# Varying a nanobody against a VOC family protein

The target is a VOC family protein from Cytophagales.

Target sequence: MVRIISYLTFSGNCKEAMTFYQKCLGGELQIQLVGESPGASALPHSIHRYVLQAELRNGSVEMMATDLVGDDGLKPGNTVSMMIFCKTKKEFNTYFKKLSTGGTIIQPAKKNFWGVWFGTLQDRYGNYWLLQFS

Starting nanobody, the first baseline: EVQLVESGGGLVQPGGSLTLSCAASGFTISTNIMAWYRQAPGKKRELVAGIVNKRIIFYADSVKGRFTISRDNAKNSVYLQMNSLRAEDTAVYYCAAFIVNPIRATLRLDYWGQGTLVTVSS

The predicted pose of the binder on its target:
């Protein structure tokens, strides 16, 4: 079955960012470091801590990330957002508060005309989120 | 076929400057780790500088402040600007590529160039 998942790119702070997302969303975080690779012995110890691949899983939530992107790979933009369909009002409030910590609320968490709770934010790492509960 | 071709080596006086180039073909440098190594006569090959991206660049202590690694993704080329050259910088300089696959979580040192000789002498 074909799946689409988010694959995030960072410039050295991937472990910090994915740990933050784990604290916000819960789940199991698996991290593979550059230093754990066969090629790592030829590289200085100072870059062994960078993330080759990270994966956060929590039920239907699946996010992957890396620190290893080329020079042009980090062009932050606003064309992609991660959307969360929350199961409860409590989950919506909790995720919105946690994800927005250190970031910017773009649209405050409010009940809209159709009775749907909705809010949007840019998190502290520059990634965009849409949260919904109905 | 993957190739790394170094150029720009030569004879230079102490205190001088030189720019090394490494042209890559058969793969994209922007998604991999690129590095310069050097080997002086009678010594082990040693790391000089490497670039993962614009935020993750590393240098050997002996060259910090004097050498600058950069890359031009449009030309698929890596550069080493060498300033304030010293006799101890005399070596064959090699371009190297660590092939990164973030989906398979692998990193391997797969490719070396043929080398270019830098001689620092009065």
């Amino acid at each position: 079955m074909v799946r689409i998942i988010s694959y995030l790119t960072f410039s050295g702070n991937c472990k910090e960012a994915m740990t933050f997302y784990q604290k916000c969303l819960g789940g199991e975080l698996q991290i593979q470091l550059v230093g754990e690779s066969p090629g790592a012995s030829a590289l200085p110890h100072s870059i062994h801590r960078y993330v080759l691949q990270a994966e956060l899983r929590n039920g239907s939530v699946e996010m992957m990330a890396t620190d290893l992107v080329g020079d042009d790979g980090l062009k932050p933009g606003n064309t992609v957002s991660m959307m969360i369909f929350c199961k409860t009002k409590k989950e919506f409030n909790t995720y919105f508060k946690k994800l927005s910590t250190g970031g910017t609320i773009i649209q405050p968490a409010k009940k809209n005309f159709w009775g749907v709770w909705f809010g949007t934010l840019q998190d502290r790492y520059g990634n965009y989120w849409l949260l919904q509960f109905s | 076929e993957v190739q790394l071709v170094e150029s720009g080596g030569g004879l230079v006086q102490p205190g001088g400057s030189l720019t090394l180039s490494c042209a890559a073909s058969g793969f994209t440098i922007s998604t991999n780790i690129m590095a310069w190594y050097r080997q002086a006569p009678g010594k082990k090959r040693e790391l000089v500088a490497g670039i993962v991206n614009k935020r993750i660049i590393f240098y050997a202590d002996s060259v910090k402040g004097r050498f600058t690694i950069s890359r031009d993704n449009a030309k698929n080329s890596v550069y080493l600007q060498m300033n304030s050259l010293r006799a101890e910088d005399t070596a064959v300089y090699y371009c190297a590529a660590f092939i990164v696959n973030p989906i398979r979580a692998t990193l391997r040192l797969d490719y070396w160039g043929q080398g270019t000789l830098v001689t620092v002498s009065s």

All structures and binding outcomes here are computational predictions, not measurements.

## Round 1: F58L

The binder's F58, in CDR2, rests against target L43, P44 and I47. What happens when F58L replaces its ring with a smaller hydrophobic group?

Result: Predicted affinity is about the same, and the baseline stays. Leucine loses target L43 but keeps P44 and I47, while binder I56 also reaches target I47. An aromatic ring seems optional here.

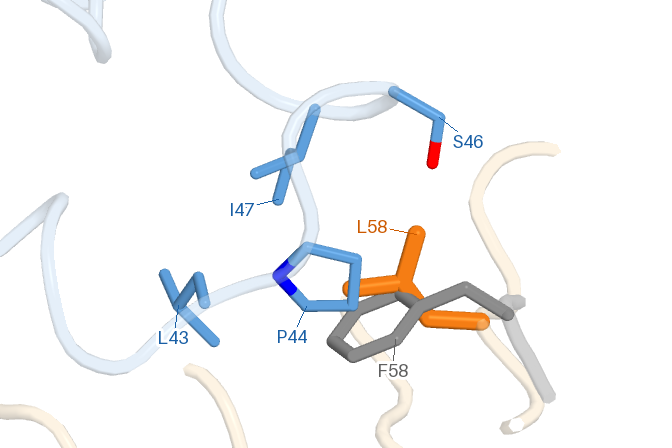
F58L beside target L43, P44 and I47, with the old side chain gray, the new one orange and target residues blue. Here and below, any dashes link polar atoms that lie close in one sampled model; the text goes by what most predictions agree on, which may be fewer bonds.

## Round 2: I56W

Binder I56, also in CDR2, leans on target Y50. How does the bulkier replacement I56W fare?

Result: The variant is less likely to bind, by the model, and is dropped. It has no reliable pose, so crowding near target Y50 is only a plausible explanation.

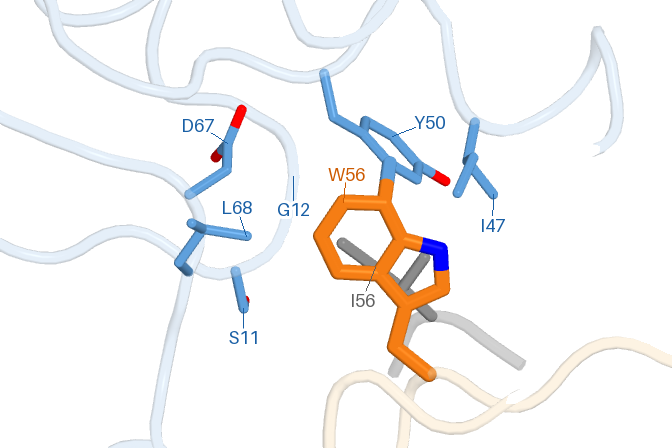
I56W with target I47, Y50 and L68.

## Round 3: F98L/L107S

In the binder's CDR3, F98 contacts target A42 and L43. Binder L107 touches target L43 and G39, sharing a backbone hydrogen bond with the glycine. What does F98L/L107S do?

Result: Predicted affinity is far lower, so the baseline stands. The model cannot place this variant confidently. Shrinking both side chains may uncover the hydrophobic surface around target L43, though their effects cannot be separated.

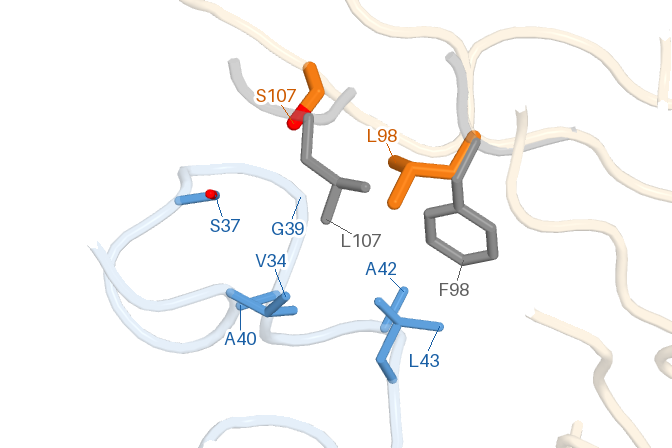
F98L/L107S laid onto the baseline's pose, near target G39, A42 and L43.

## Round 4: R55N/T106S

Binder R55 in CDR2 contacts target S11, and binder T106 in CDR3 grazes target L52. Does shortening both with R55N/T106S matter?

Result: The model sees little difference, and neither replacement is kept. Both contacts persist, and binder N53 and K54 pick up target D71 and D72, respectively. The arginine's charge appears dispensable.

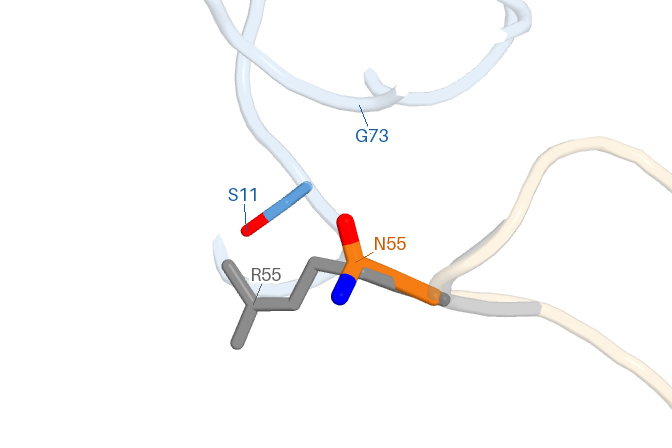
R55N near target S11 and G73.

## Round 5: F98W/T106M

Binder F98 lies against target A42 and L43, while binder T106 only brushes target L52. What comes of enlarging both with F98W/T106M?

Result: Predicted affinity is higher, and this becomes the baseline. Tryptophan keeps both contacts and adds target G39, while methionine remains marginal. Binder Y37 now presses against target A42, and binder L107 reaches target V34 but loses its backbone hydrogen bond. Binder I33 and K54 also lose packing. Broader coverage by the indole ring could explain the gain, but neither replacement is tested alone.

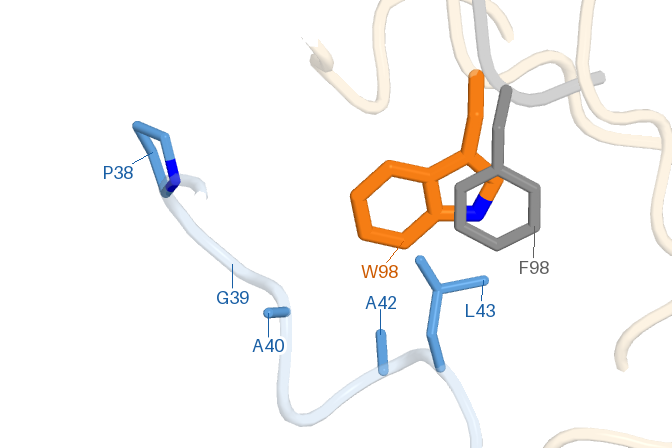
F98W with target G39, A42 and L43.

## Round 6: A105H

The binder's small A105, in CDR3, sits against target Q53 and hydrogen-bonds through its backbone to target Q32. What is the effect of A105H?

Result: It is expected to hurt, so alanine stays. No dependable pose emerges, but there may be too little room for a ring beside these glutamines.

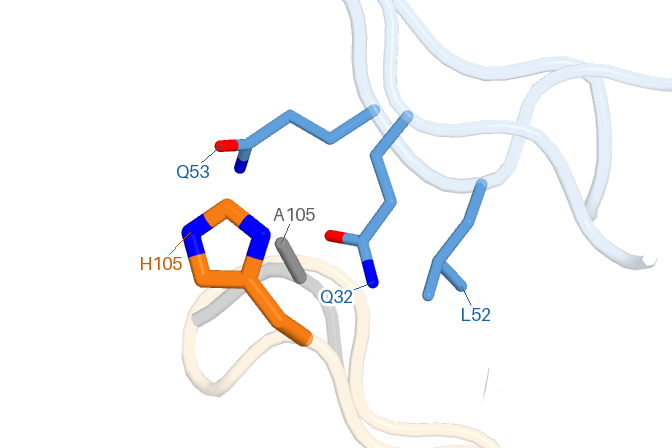
A105H near target Q32, L52 and Q53.

## Round 7: K54Y/W98V

Binder K54 in CDR2 skims target D71, and binder W98 covers target G39, A42 and L43. How does K54Y/W98V compare?

Result: By the model, the variant is far less likely to bind, and it is set aside. Its placement is uncertain. Valine probably cannot cover the surface that tryptophan does, and removing a positive charge near an aspartate may add to the cost.

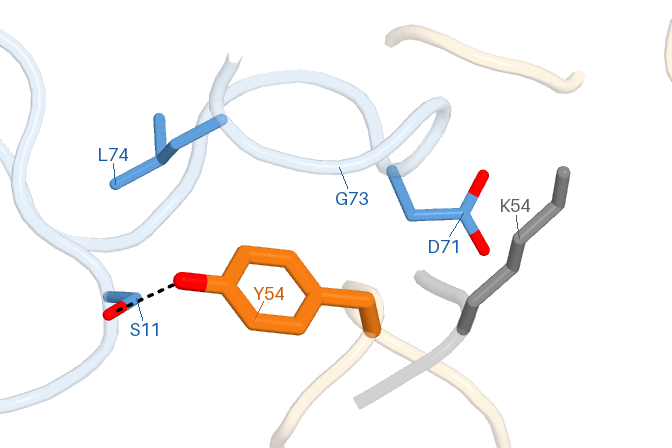
K54Y near target S11, D71 and L74.

## Round 8: R55P/I103P

Binder R55 now only brushes target S11 and L74. In CDR3, the backbone of binder I103 hydrogen-bonds to target Q53. What do two prolines, R55P/I103P, change?

Result: Predicted affinity is lower, and the baseline holds. Binder P55 makes no lasting contact. Binder P103 meets target Y7, but its neighbor P102 loses a backbone hydrogen bond to that tyrosine. Proline restricts the backbone and lacks an amide hydrogen, so either replacement could disturb its loop.

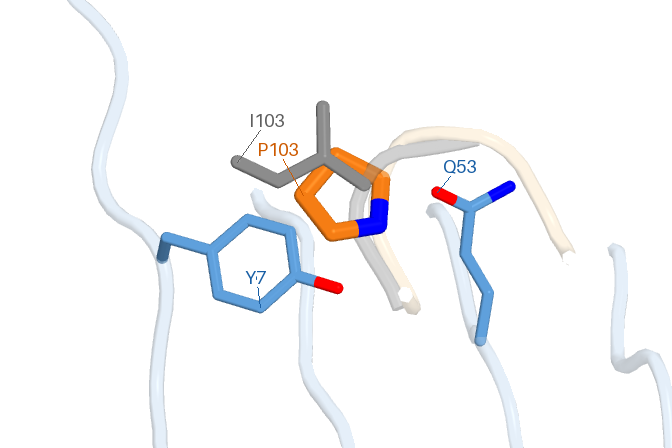
I103P with target Y7 and Q53.

## Round 9: K54R/M106T

Binder K54 and M106 make only glancing contact with target D71 and L52, respectively. Where does K54R/M106T lead?

Result: Predicted affinity is essentially unchanged, so the baseline remains. Arginine settles against target D71 and hydrogen-bonds to it through its backbone, while threonine stays peripheral. The added contacts bring no evident benefit.

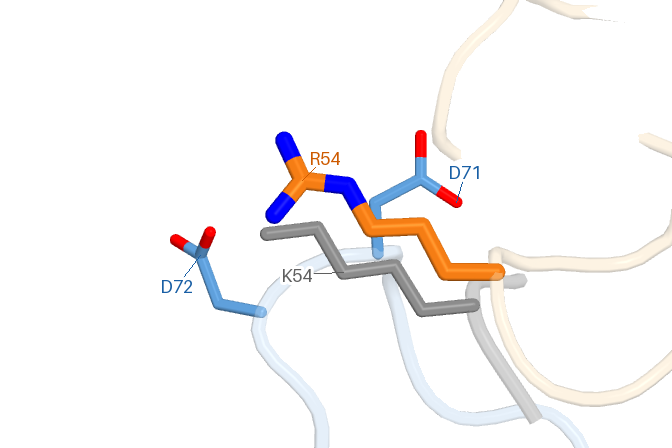
K54R beside target D71 and D72.

## Round 10: F58P/P102V

Binder F58 covers target L43, P44 and I47, and the backbone of binder P102, in CDR3, hydrogen-bonds to target Y7 and Q53. What follows from F58P/P102V?

Result: The pair is expected to hurt badly and is discarded. Without a trustworthy pose, the cause stays open. Proline could distort the strand at position 58 and cost hydrophobic contact, or valine could reshape CDR3.

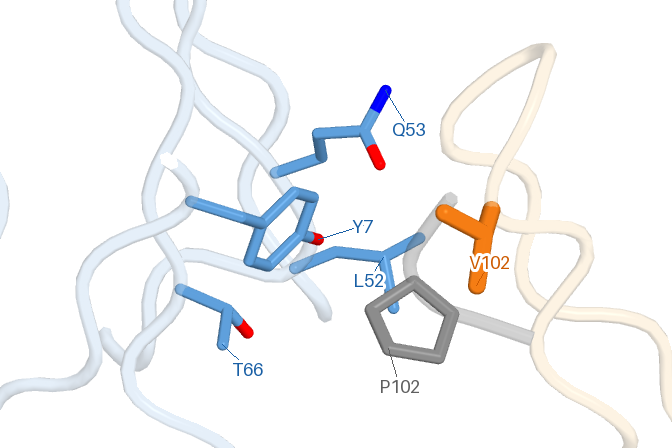
P102V near target Y7, Q53 and T66.

## Round 11: N53D/R104K

Binder N53 in CDR2 hydrogen-bonds to the backbone of target V69, while binder R104 in CDR3 hardly reaches target Q53. How does the model respond to N53D/R104K?

Result: It finds the variant less likely to bind, and the baseline stays. The pose is unresolved. Aspartate lacks asparagine's hydrogen bond donor and brings negative charge near target D71, which might explain the decline, although the lysine could contribute.

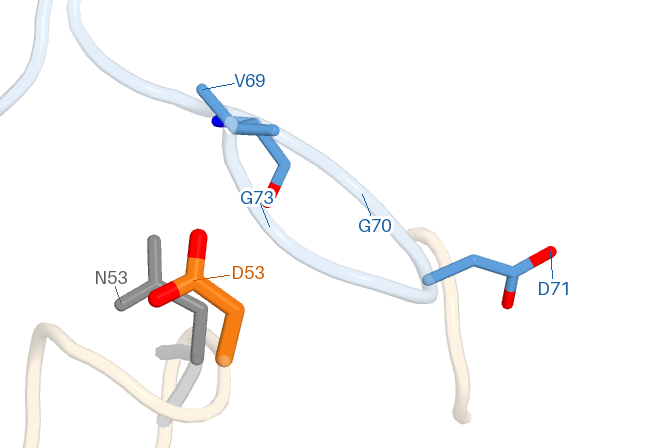
N53D with target V69, G70 and D71.

## Round 12: P102T

Binder P102 engages target Y7 and Q53 through its backbone. What happens when P102T trades the ring for a small polar side chain?

Result: The replacement is expected to help and joins the baseline. Threonine preserves both backbone hydrogen bonds, adds a side-chain bond to target Y7 and contacts target T66. Its hydroxyl and methyl groups seem to suit this partly polar surface.

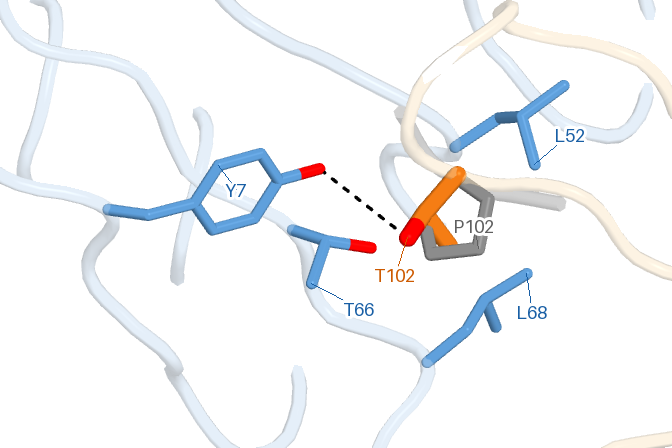
P102T beside target Y7, T66 and L68.

## Round 13: V52F/M106T

Binder V52 in CDR2 touches target L68, and binder M106 still just grazes target L52. What does V52F/M106T bring?

Result: Predicted affinity is higher, and both replacements carry forward. Phenylalanine spans target L68 and V69, while position 106 stays marginal. Binder K54 loses its packing against target D71, and binder T102 loses its side-chain bond to target Y7, suggesting that bond is not essential. Wider hydrophobic coverage is a plausible reason for the gain, though V52F is not tested alone.

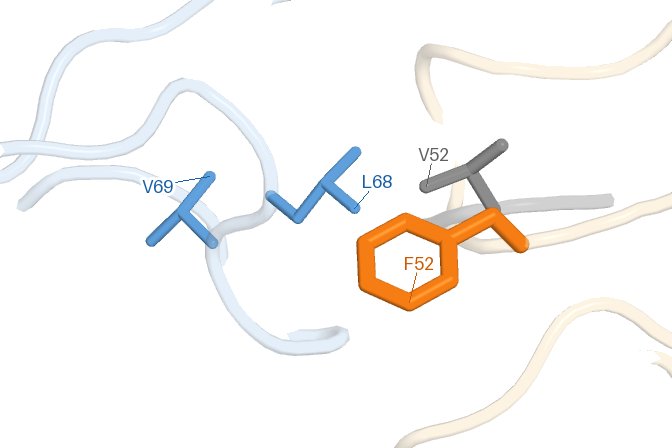
V52F with target L68 and V69.

## Round 14: A105V

Binder A105 still rests on target Q53. What difference do the two extra methyl groups of A105V make?

Result: The variant is far less likely to bind, by the model, so alanine is retained. Valine contacts target Q32 and Q53, but binder T102 loses its backbone bond to target Y7 and its packing against target T66 and L68. A branched side chain here probably pushes the loop out of position.

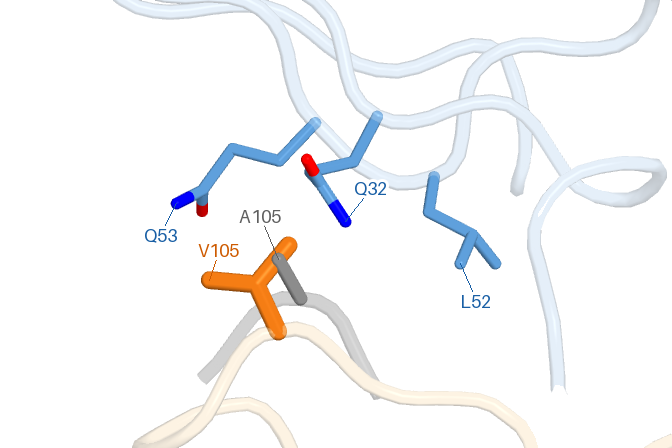
A105V among target Q32, L52 and Q53.

## Round 15: N53L/R55S

Binder N53 holds its hydrogen bond to the backbone of target V69, and binder R55 lightly touches target S11. How does N53L/R55S fare?

Result: Predicted affinity is lower, leaving the baseline in place. Leucine contacts target L68 but cannot make the side-chain hydrogen bond, and serine finds no stable partner. Binder F52 trades target V69 for V34, and binder T102 loses both backbone bonds, suggesting a shift across the interface.

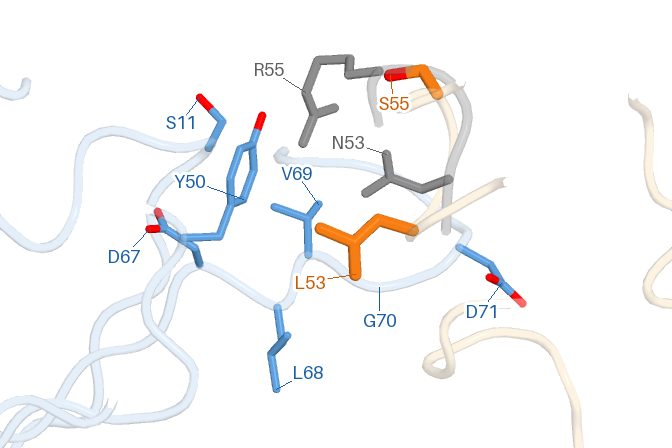
N53L/R55S near target S11, L68 and V69.

## Round 16: N53L/R55Y

From the same baseline, with binder N53 bonded to target V69 and binder R55 skimming target S11, what does N53L/R55Y do?

Result: This pair is also expected to hurt and is not kept. Leucine again meets target L68, and tyrosine reaches target G73. Binder F52 again leaves target V69, while binder T102 loses its backbone bond to target Y7 and its contact with target T66. The repeated pattern suggests that the asparagine helps align the binder, although N53L is never isolated.

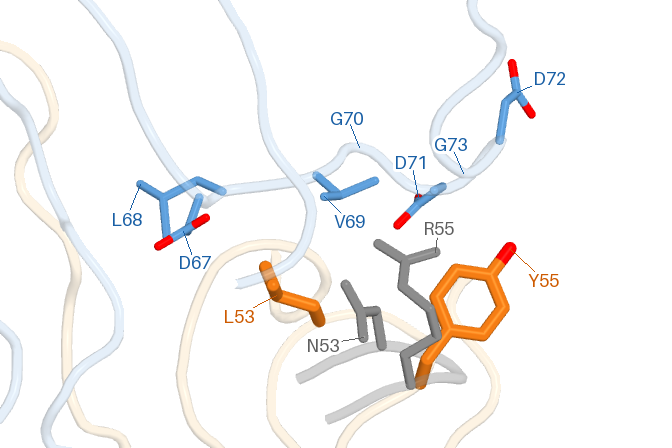
N53L/R55Y near target L68, V69 and G73.

## What this target wants from a binder

The best design comes from round 13. It differs from the start by V52F/F98W/P102T and has far higher predicted affinity, with moderate confidence in its modelled interface.

Final sequence: EVQLVESGGGLVQPGGSLTLSCAASGFTISTNIMAWYRQAPGKKRELVAGIFNKRIIFYADSVKGRFTISRDNAKNSVYLQMNSLRAEDTAVYYCAAWIVNTIRATLRLDYWGQGTLVTVSS

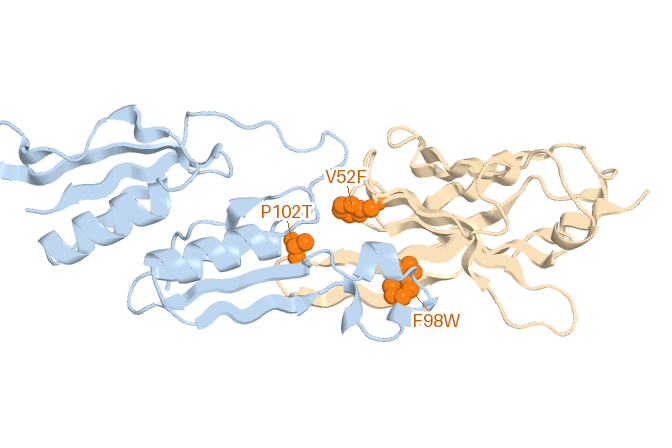
The final complex, with the target pale blue, the binder pale orange and side chains that differ from the start as orange spheres.

The predictions favor broad coverage of two hydrophobic patches. Binder W98 covers target G39, A42 and L43, with phenylalanine or leucine at binder position 58 meeting nearby target P44 and I47. Binder F52 spans target L68 and V69, with binder V100 also touching the leucine.

They also favor keeping the polar anchors: binder N53 bonded to the backbone of target V69, and the backbone of binder T102 and I103 engaging target Y7 and Q53, with threonine preferred over proline at 102. In the framework, binder Y37 hydrogen-bonds to target A42 and binder R71 forms a salt bridge with target D71, though neither is varied.

Binder positions 54, 55 and 106 tolerate some change. The model disfavors tryptophan at 56 and valine or histidine at 105, where little alanine fits best. On the less direct evidence of paired replacements, it also argues against shrinking 98 and 107, replacing N53, or introducing proline at 55, 58 or 103.